Substitutions in a minibinder against holo-[acyl-carrier-protein] synthase

The target was holo-[acyl-carrier-protein] synthase from a Hydrogenedentes bacterium.

Target sequence: MIVGVGVDIVEVADLAGRLERGTLKRAFSDAELAYAARCPKRRNEILAGRWAAKEAFGKAVGTGLRLDWPLNEVEVAHDDAGRPLFRFGSNVRACLPGGARVHLSISHTPTYAAAFVIICADDEPGSTREEAGG

Starting binder sequence: NIYEELKKIVEKAAGKKEGKYNIEYNPDKGYVLRPKDDKSDSSLLIDKYEGSIWVSEIEGIIAKAREFKTEEEAAKAAKEILEKWEKR

Predicted complex (target, then binder):
């Protein structure tokens, strides 16, 4: 069952300007910064994708556009195939339903980045009995 | 295994000076080294991606990442970074 959906679009130049002015200090973990540095020419668009992912996650949980968790609480990582996925700290994980699965997709160009987040939860044991009026 | 491979790199880079750093290992991120000195906003990441060893120096929001094929080359690069930190 889908319990949340979020999407966000980020203009790469706006993100780059915010990074230079220091307004996004602590928005990215060391691992996220290191990952983007592997491709310096695309650093800003990669980080814009990560920012869009965090914003989309905030929308999917319903807290809105302003994600104010520590850097290591909503971290975008990658699997062995290079696909993006989230790593959550304990404070963020506590806000999710038990057994929740969070799906993430990111796309970007030199100009814009977009991220899409779906939060899924399985039906609870006994949910059929509870749905029938308990 | 990757844990032991990266551990050897950290040991070669830091040597007897390991006590100067907070050193953490995460299976998903590799090793992270941070000076115990609170005056710096620096960290060093040592990780393995797609068969290559990556040594990344982070200072605030600026990161520099270098790719290596061997433990020896990665350890030498990491050691140079740690030595640079000690001289500033």
């Amino acid at each position: 069952m889908i319990v949340g959906v979020g999407v966000d679009i980020v203009e790469v130049a706006d993100l780059a300007g915010r990074l230079e002015r220091g307004t996004l200090k602590r928005a990215f973990s060391d691992a996220e910064l290191a990952y983007a540095a592997r491709c310096p020419k695309r650093r800003n668009e990669i980080l814009a994708g990560r920012w869009a992912a965090k914003e989309a996650f905030g929308k999917a949980v319903g807290t809105g556009l302003r994600l104010d968790w520590p850097l290591n609480e909503v971290e975008v990582a990658h699997d062995d195939a290079g696909r993006p996925l989230f790593r959550f700290g304990s404070n963020v994980r506590a806000c999710l339903p038990g057994g929740a699965r969070v799906h993430l997709s990111i796309s970007h160009t030199p100009t814009y980045a977009a991220a899409f987040v779906i939060i899924c939860a399985d039906d609870e044991p006994g949910s059929t009995r509870e749905e029938a009026g308990g | 295994n990757i844990y032991e491979e990266l551990k050897k790199i950290v040991e070669k880079a830091a040597g007897k000076k390991e006590g100067k750093y907070n050193i953490e290992y995460n299976p998903d991120k590799g090793y992270v080294l941070r000076p115990k000195d609170d005056k710096s906003d620096s960290s060093l990441l040592i990780d393995k991606y797609e068969g290559s060893i990556w040594v990344s120096e982070i200072e605030g929001i600026i990161a520099k990442a270098r790719e290596f094929k061997t433990e020896e080359e990665a350890a030498k690069a990491a050691k140079e970074i740690l030595e640079k930190w000690e001289k500033r």

All structures and binding outcomes described here were computed, and none was measured.

The first trial introduced K29R/A65M into the starting design, which served as the template, and computed binding fell sharply. On separate binder strands, Lys29 had formed a salt bridge with target Glu75 and Ala65 had rested against the target's helical Ala37 and Arg38. The variant could not be placed reliably on the target. Methionine may have been too bulky beside that helix, although the arginine could also have been responsible.

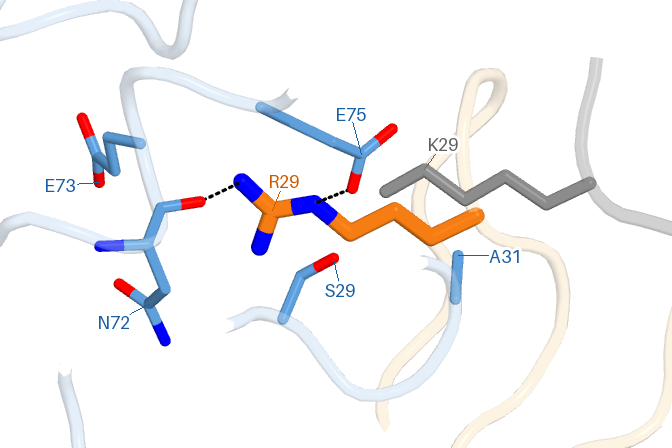
K29R near target Ala31 and Glu75, with the old side chain in gray, the new one in orange and target residues in blue. These views use one predicted model apiece and draw its polar contacts as dashes; the description keeps to bonds found in a majority of the models.

The strand substitution I62N was predicted to improve binding. Binder Ile62 had only grazed target Arg43, and Asn62 made no lasting contact, so the contacts did not explain the gain. This variant became the template.

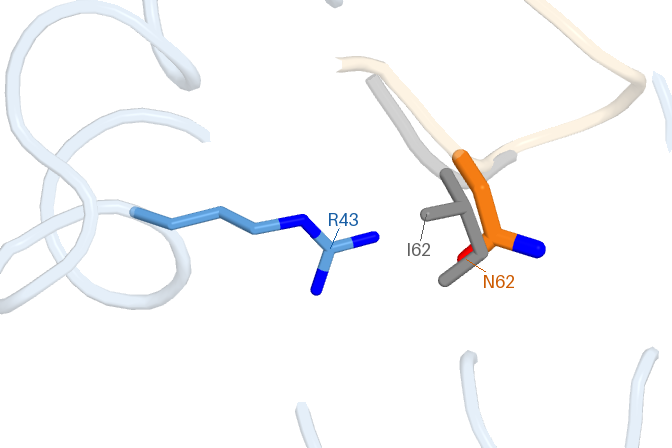
I62N beside target Arg43.

I58Y/I61A scored far below the template. The binder's strand residue Ile58 had leaned on target Asp30, while its loop residue Ile61 had touched target Leu19 and made a backbone hydrogen bond to target Arg43. No dependable binding arrangement emerged. A tyrosine ring might have crowded the helix bearing Asp30, but the trial did not separate the two substitutions.

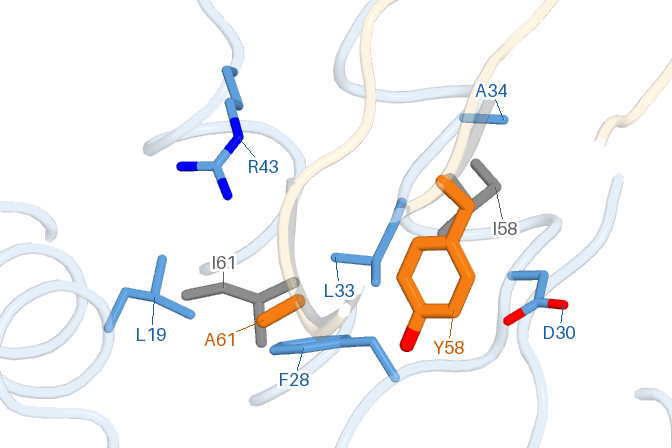
I58Y/I61A with target Leu19, Asp30, Leu33 and Arg43.

With D28E/Y49H, computed binding stayed about level, and the template was kept. In a binder loop, Glu28 preserved the salt bridge from Asp28 to target Arg87, as one carboxylate often can for another. On a binder strand, His49 only brushed target Arg38, much as Tyr49 had.

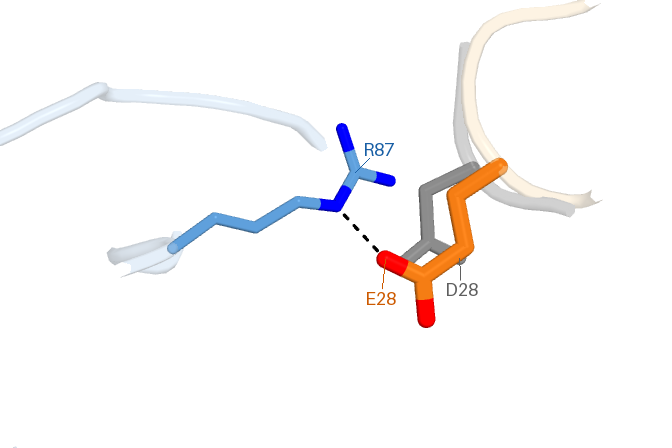
D28E beside target Arg87.

K29Y/W54Y underperformed the template in silico. Binder Tyr29 still lay against target Ala31, but offered target Glu75 a hydrogen bond in place of the lysine's salt bridge. On another binder strand, Tyr54 met target Arg38 as Trp54 had. The smaller ring may have covered the arginine less well, or position 29 may have accommodated an aromatic group poorly.

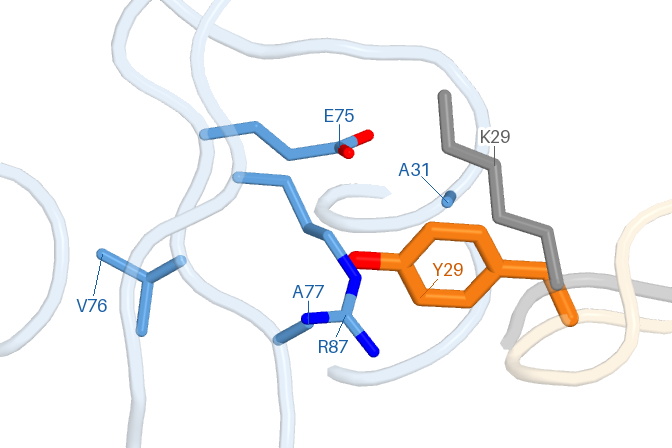
K29Y with target Ala31, Glu75 and Arg87.

L45E/Y49F, both on one binder strand, was predicted to impair binding severely. Binder Leu45 had covered target Asp30 and Ala31, whereas Tyr49 had made only glancing contacts. The variant yielded no credible complex to inspect. Putting a carboxylate where leucine had met the acidic Asp30 was a plausible cause, though a cost from Phe49 could not be excluded.

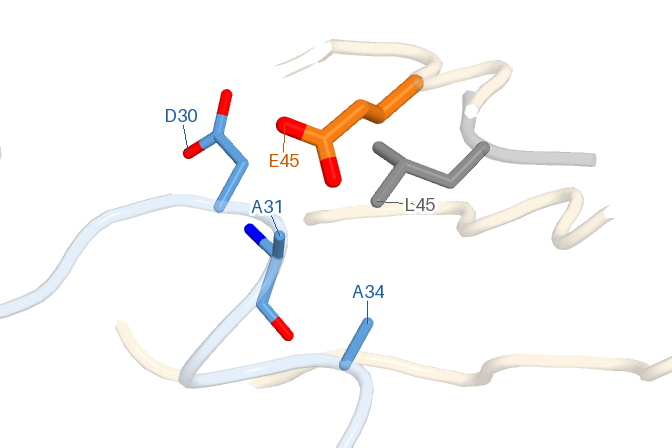
L45E with target Asp30, Ala31 and Ala34.

I61V scored about the same as the template and was not retained. Binder Val61 kept the isoleucine's contact with target Leu19 and its backbone hydrogen bond to target Arg43, and also touched target Lys25. The loop apparently tolerated a side chain one carbon smaller.

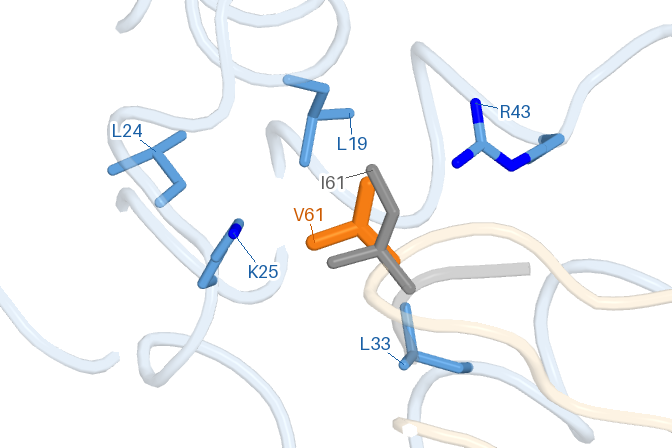
I61V with target Leu19, Lys25 and Arg43.

N26Q/I61V left computed binding essentially unchanged, so the template stood. The binder's strand residue Asn26 had scarcely reached target Arg87, and Gln26 had no consistent partner, suggesting that there was little to lose. Binder Val61 again held the contacts with target Leu19 and Arg43.

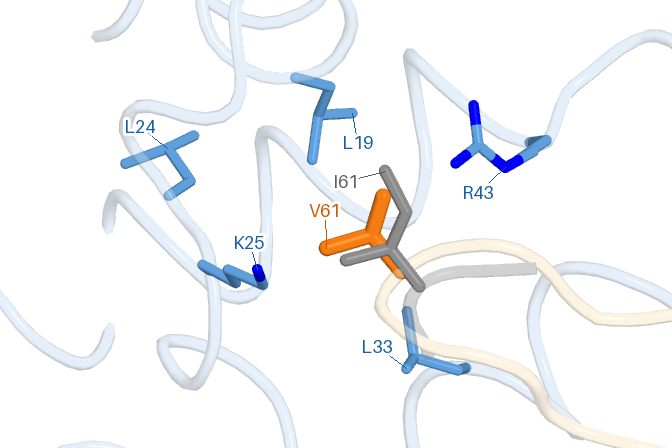
I61V among target Leu19, Leu24, Leu33 and Arg43.

With W54Q, computed binding went down steeply. Binder Gln54 still lay against target Arg38, but the contacts around that arginine shifted. On the binder, Asp47 lost its salt bridge to it and Ala65 lost its packing against it, while Tyr49 gained a hydrogen bond and Glu67 a salt bridge. Because this substitution was made alone, it established the importance of Trp54 in the predictions. A broad indole ring can stack against arginine, and it probably held Arg38 in a way that the new polar contacts could not match.

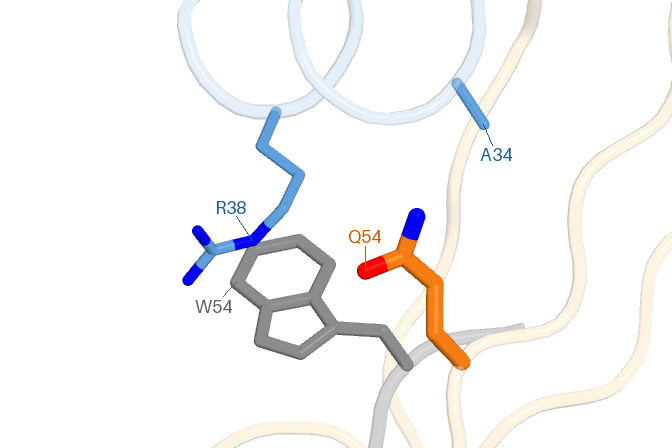
W54Q with target Ala34 and Arg38.

K29D/I61F scored below the template. Reversing the charge at binder position 29 exchanged a salt bridge with target Glu75 for one with target Arg87, and made Glu75 the like-charged neighbor instead of Arg87. Binder Phe61 kept the backbone hydrogen bond but moved from target Leu19 to Gly22, Leu24 and Lys25. Either the altered charge pairing or the larger ring could have accounted for the decline.

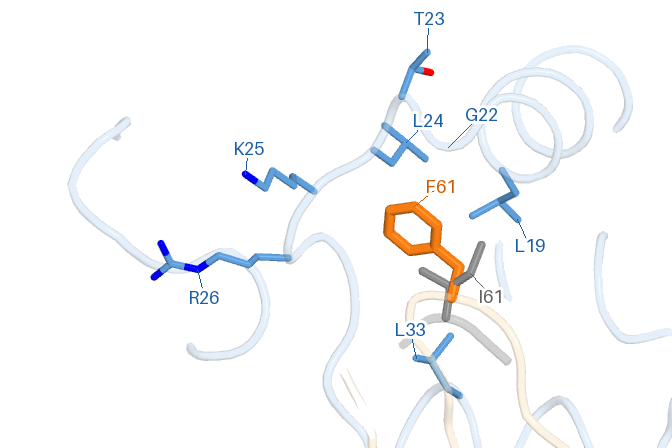
I61F with target Leu19, Gly22, Leu24 and Lys25.

D28Y/Y49E outperformed the template in silico. Binder Tyr28 stayed against target Arg87, without the aspartate's salt bridge. Binder Glu49 replaced a marginally engaged tyrosine and formed both a salt bridge with target Arg38 and a hydrogen bond to His78 on a target strand. These well-matched polar contacts were a likely source of the gain, although Tyr28 may have contributed. Both substitutions entered the template.

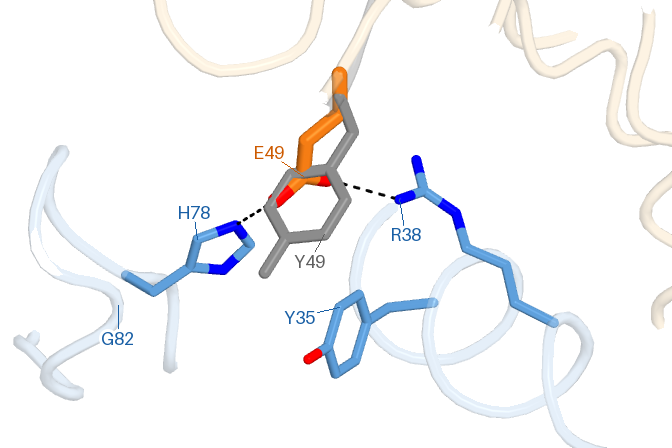
Y49E with target Tyr35, Arg38 and His78.

Computed binding went up with K29T/D47Q. Binder Thr29 gave up the lysine's salt bridge to target Glu75 and only skimmed target Ala31. On the binder strand carrying Glu49, Gln47 made a hydrogen bond to target Arg38 where Asp47 had made a salt bridge. Losing salt bridges was no obvious explanation for a gain, but a neutral residue at 47 may have eased repulsion from Glu49. The pair was carried forward.

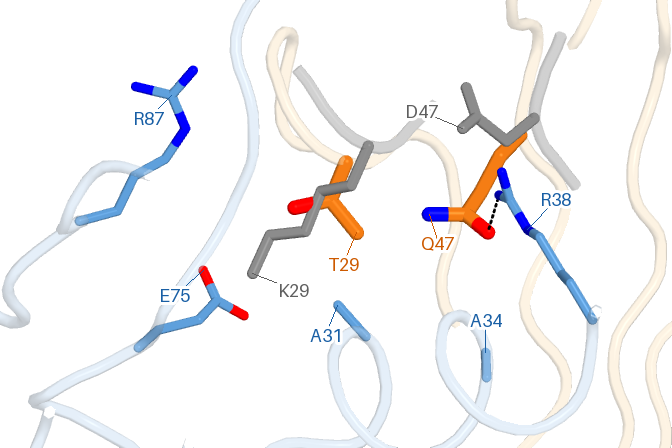
K29T/D47Q with target Ala31, Arg38 and Glu75.

I58L performed on a par with the new template in silico and was set aside. Binder Leu58 settled against target Asp30 and Leu33, which Ile58 had touched only lightly in this template. Closer packing at this spot brought no evident benefit.

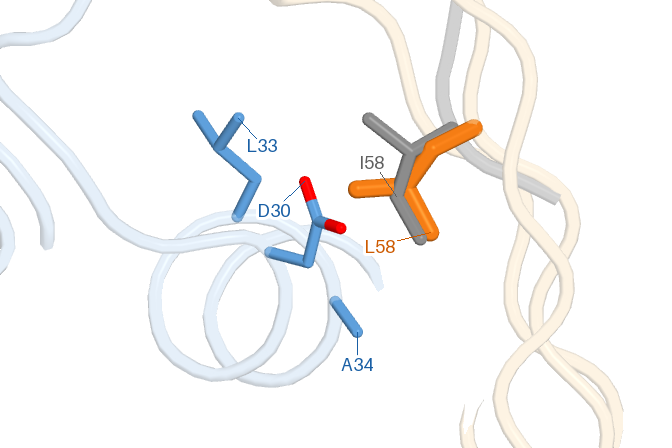
I58L with target Asp30, Leu33 and Ala34.

E50R/I61A was predicted to have little effect on binding and was not adopted. In a binder loop, Arg50 made a hydrogen bond to the backbone of target Asp80, a residue that Glu50 had hardly touched. Binder Ala61 lost the packing against target Leu19 and Lys25 but retained the backbone bond to target Arg43. Either the side chain at 61 mattered little, or the two changes offset each other.

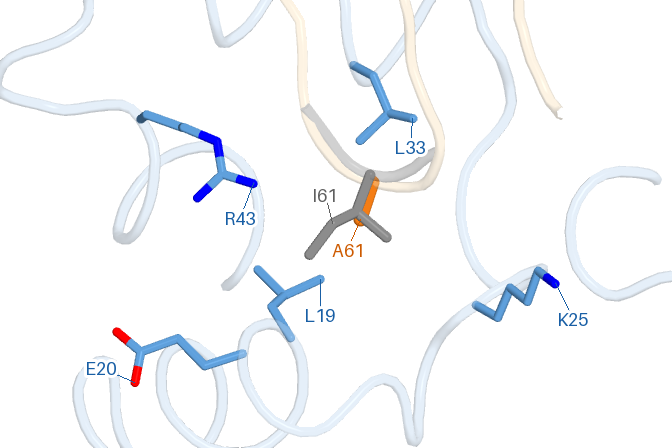
I61A with target Leu19, Lys25 and Arg43.

Y28D/L45H underperformed the template in silico. Binder Asp28 restored the salt bridge to target Arg87. Binder His45 touched target Ala31 and Ala34 but lost the leucine's contact with Asp30, while binder Val32 and Thr29 came to rest on target Asp30 and Ala31, respectively. The polar ring may have fitted this helix less well than leucine, although removing Tyr28 may also have mattered.

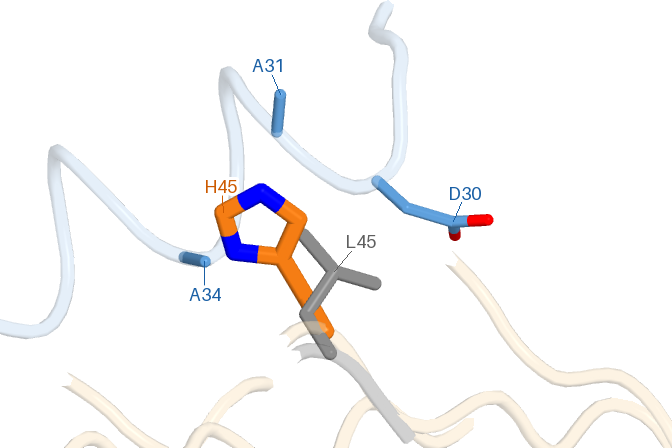
L45H with target Asp30, Ala31 and Ala34.

R34S/L45Y scored far below the template. The binder's strand residue Arg34 had formed a salt bridge with target Asp30, and the much shorter Ser34 found no regular partner. Binder Tyr45 kept the packing on target Asp30 and Ala31 and added a hydrogen bond to the Ala31 backbone. The lost charge pair seemed the likelier cause, but the tyrosine's bulk remained a possibility.

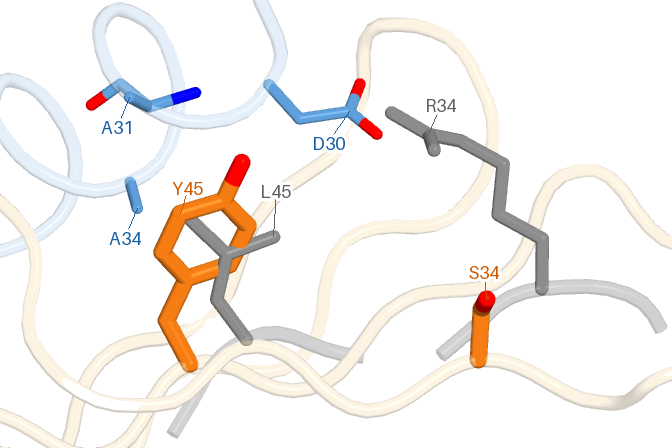
R34S/L45Y with target Asp30, Ala31 and Ala34.

S56L/A65V was predicted to impair binding greatly. The binder's small strand residues Ser56 and Ala65 had sat against a target helix, the former at Ala34 and the latter at Ala37 and Arg38. No trustworthy placement was found for the variant. Added bulk at one or both positions probably kept the strands from approaching the helix.

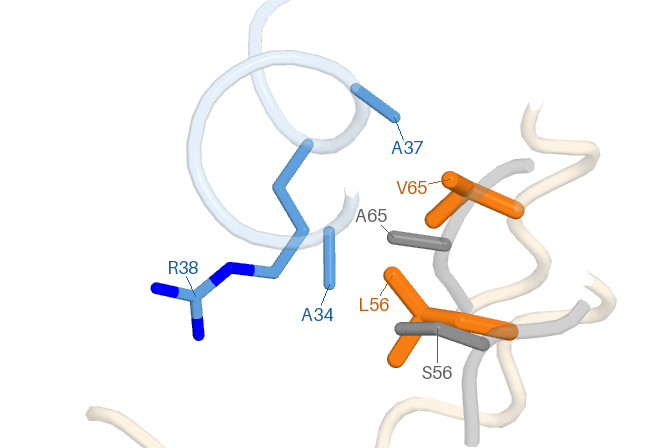
S56L/A65V with target Ala34, Ala37 and Arg38.

With S43R/I61E, computed binding held roughly steady, and the template remained. The binder's strand residue Ser43 had made a hydrogen bond to target Asp30, and the arginine replacing it formed a salt bridge there. Binder Glu61 kept the contact with target Lys25 and the backbone bond to target Arg43 but left target Leu19, and binder Leu45 lost its packing on target Ala31. Gains and losses may have balanced.

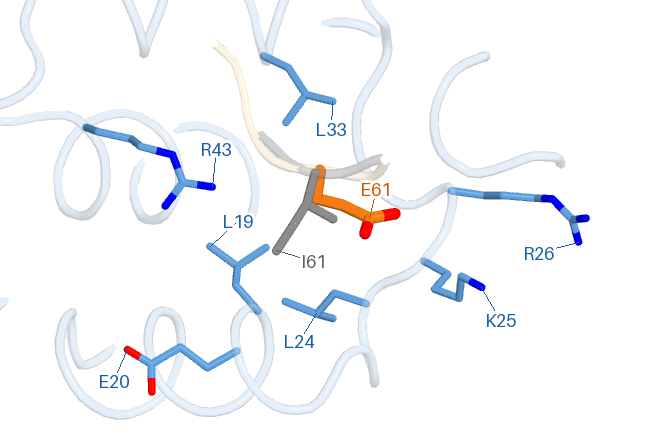
I61E with target Leu19, Lys25 and Arg43.

The best design overall carried D28Y/K29T/D47Q/Y49E/I62N. It scored far above the starting design, and its interface was predicted with confidence.

Final binder sequence: NIYEELKKIVEKAAGKKEGKYNIEYNPYTGYVLRPKDDKSDSSLLIQKEEGSIWVSEIEGINAKAREFKTEEEAAKAAKEILEKWEKR

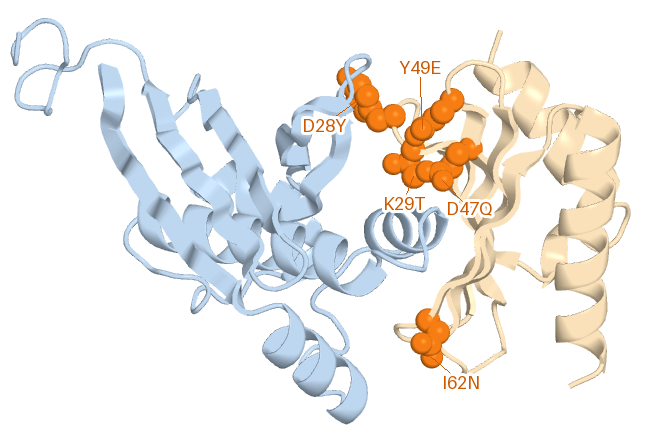
The whole final complex, with the target in pale blue, the binder in pale orange and side chains that differ from the start as orange spheres.

The predictions favored a binder whose strands lay close against the target's helical stretch from Asp30 to Arg38. Target Arg38 was best served by a large aromatic residue, binder Trp54, alongside a neutral Gln47 and an acidic Glu49 that also reached target His78. At target Asp30, the favored binder offered a positive Arg34, a hydrogen-bonding Ser43 and an aliphatic Leu45. The small binder residues Ser56, Ala63 and Ala65 lined the helix, although position 63 was never varied.

Around this core, the predictions favored binder Tyr28 against target Arg87, together with Thr29 and Asn62, and only the last of these was introduced alone. Binder position 61 accepted several side chains while its backbone bonded to target Arg43. Additional salt bridges did not reliably raise computed binding. The clearest change to avoid was replacing Trp54 with glutamine. Paired substitutions also argued, less directly, against removing Arg34, placing a charge or ring at 45, enlarging 56 or 65, and introducing aromatic residues at 29, 58 or 61.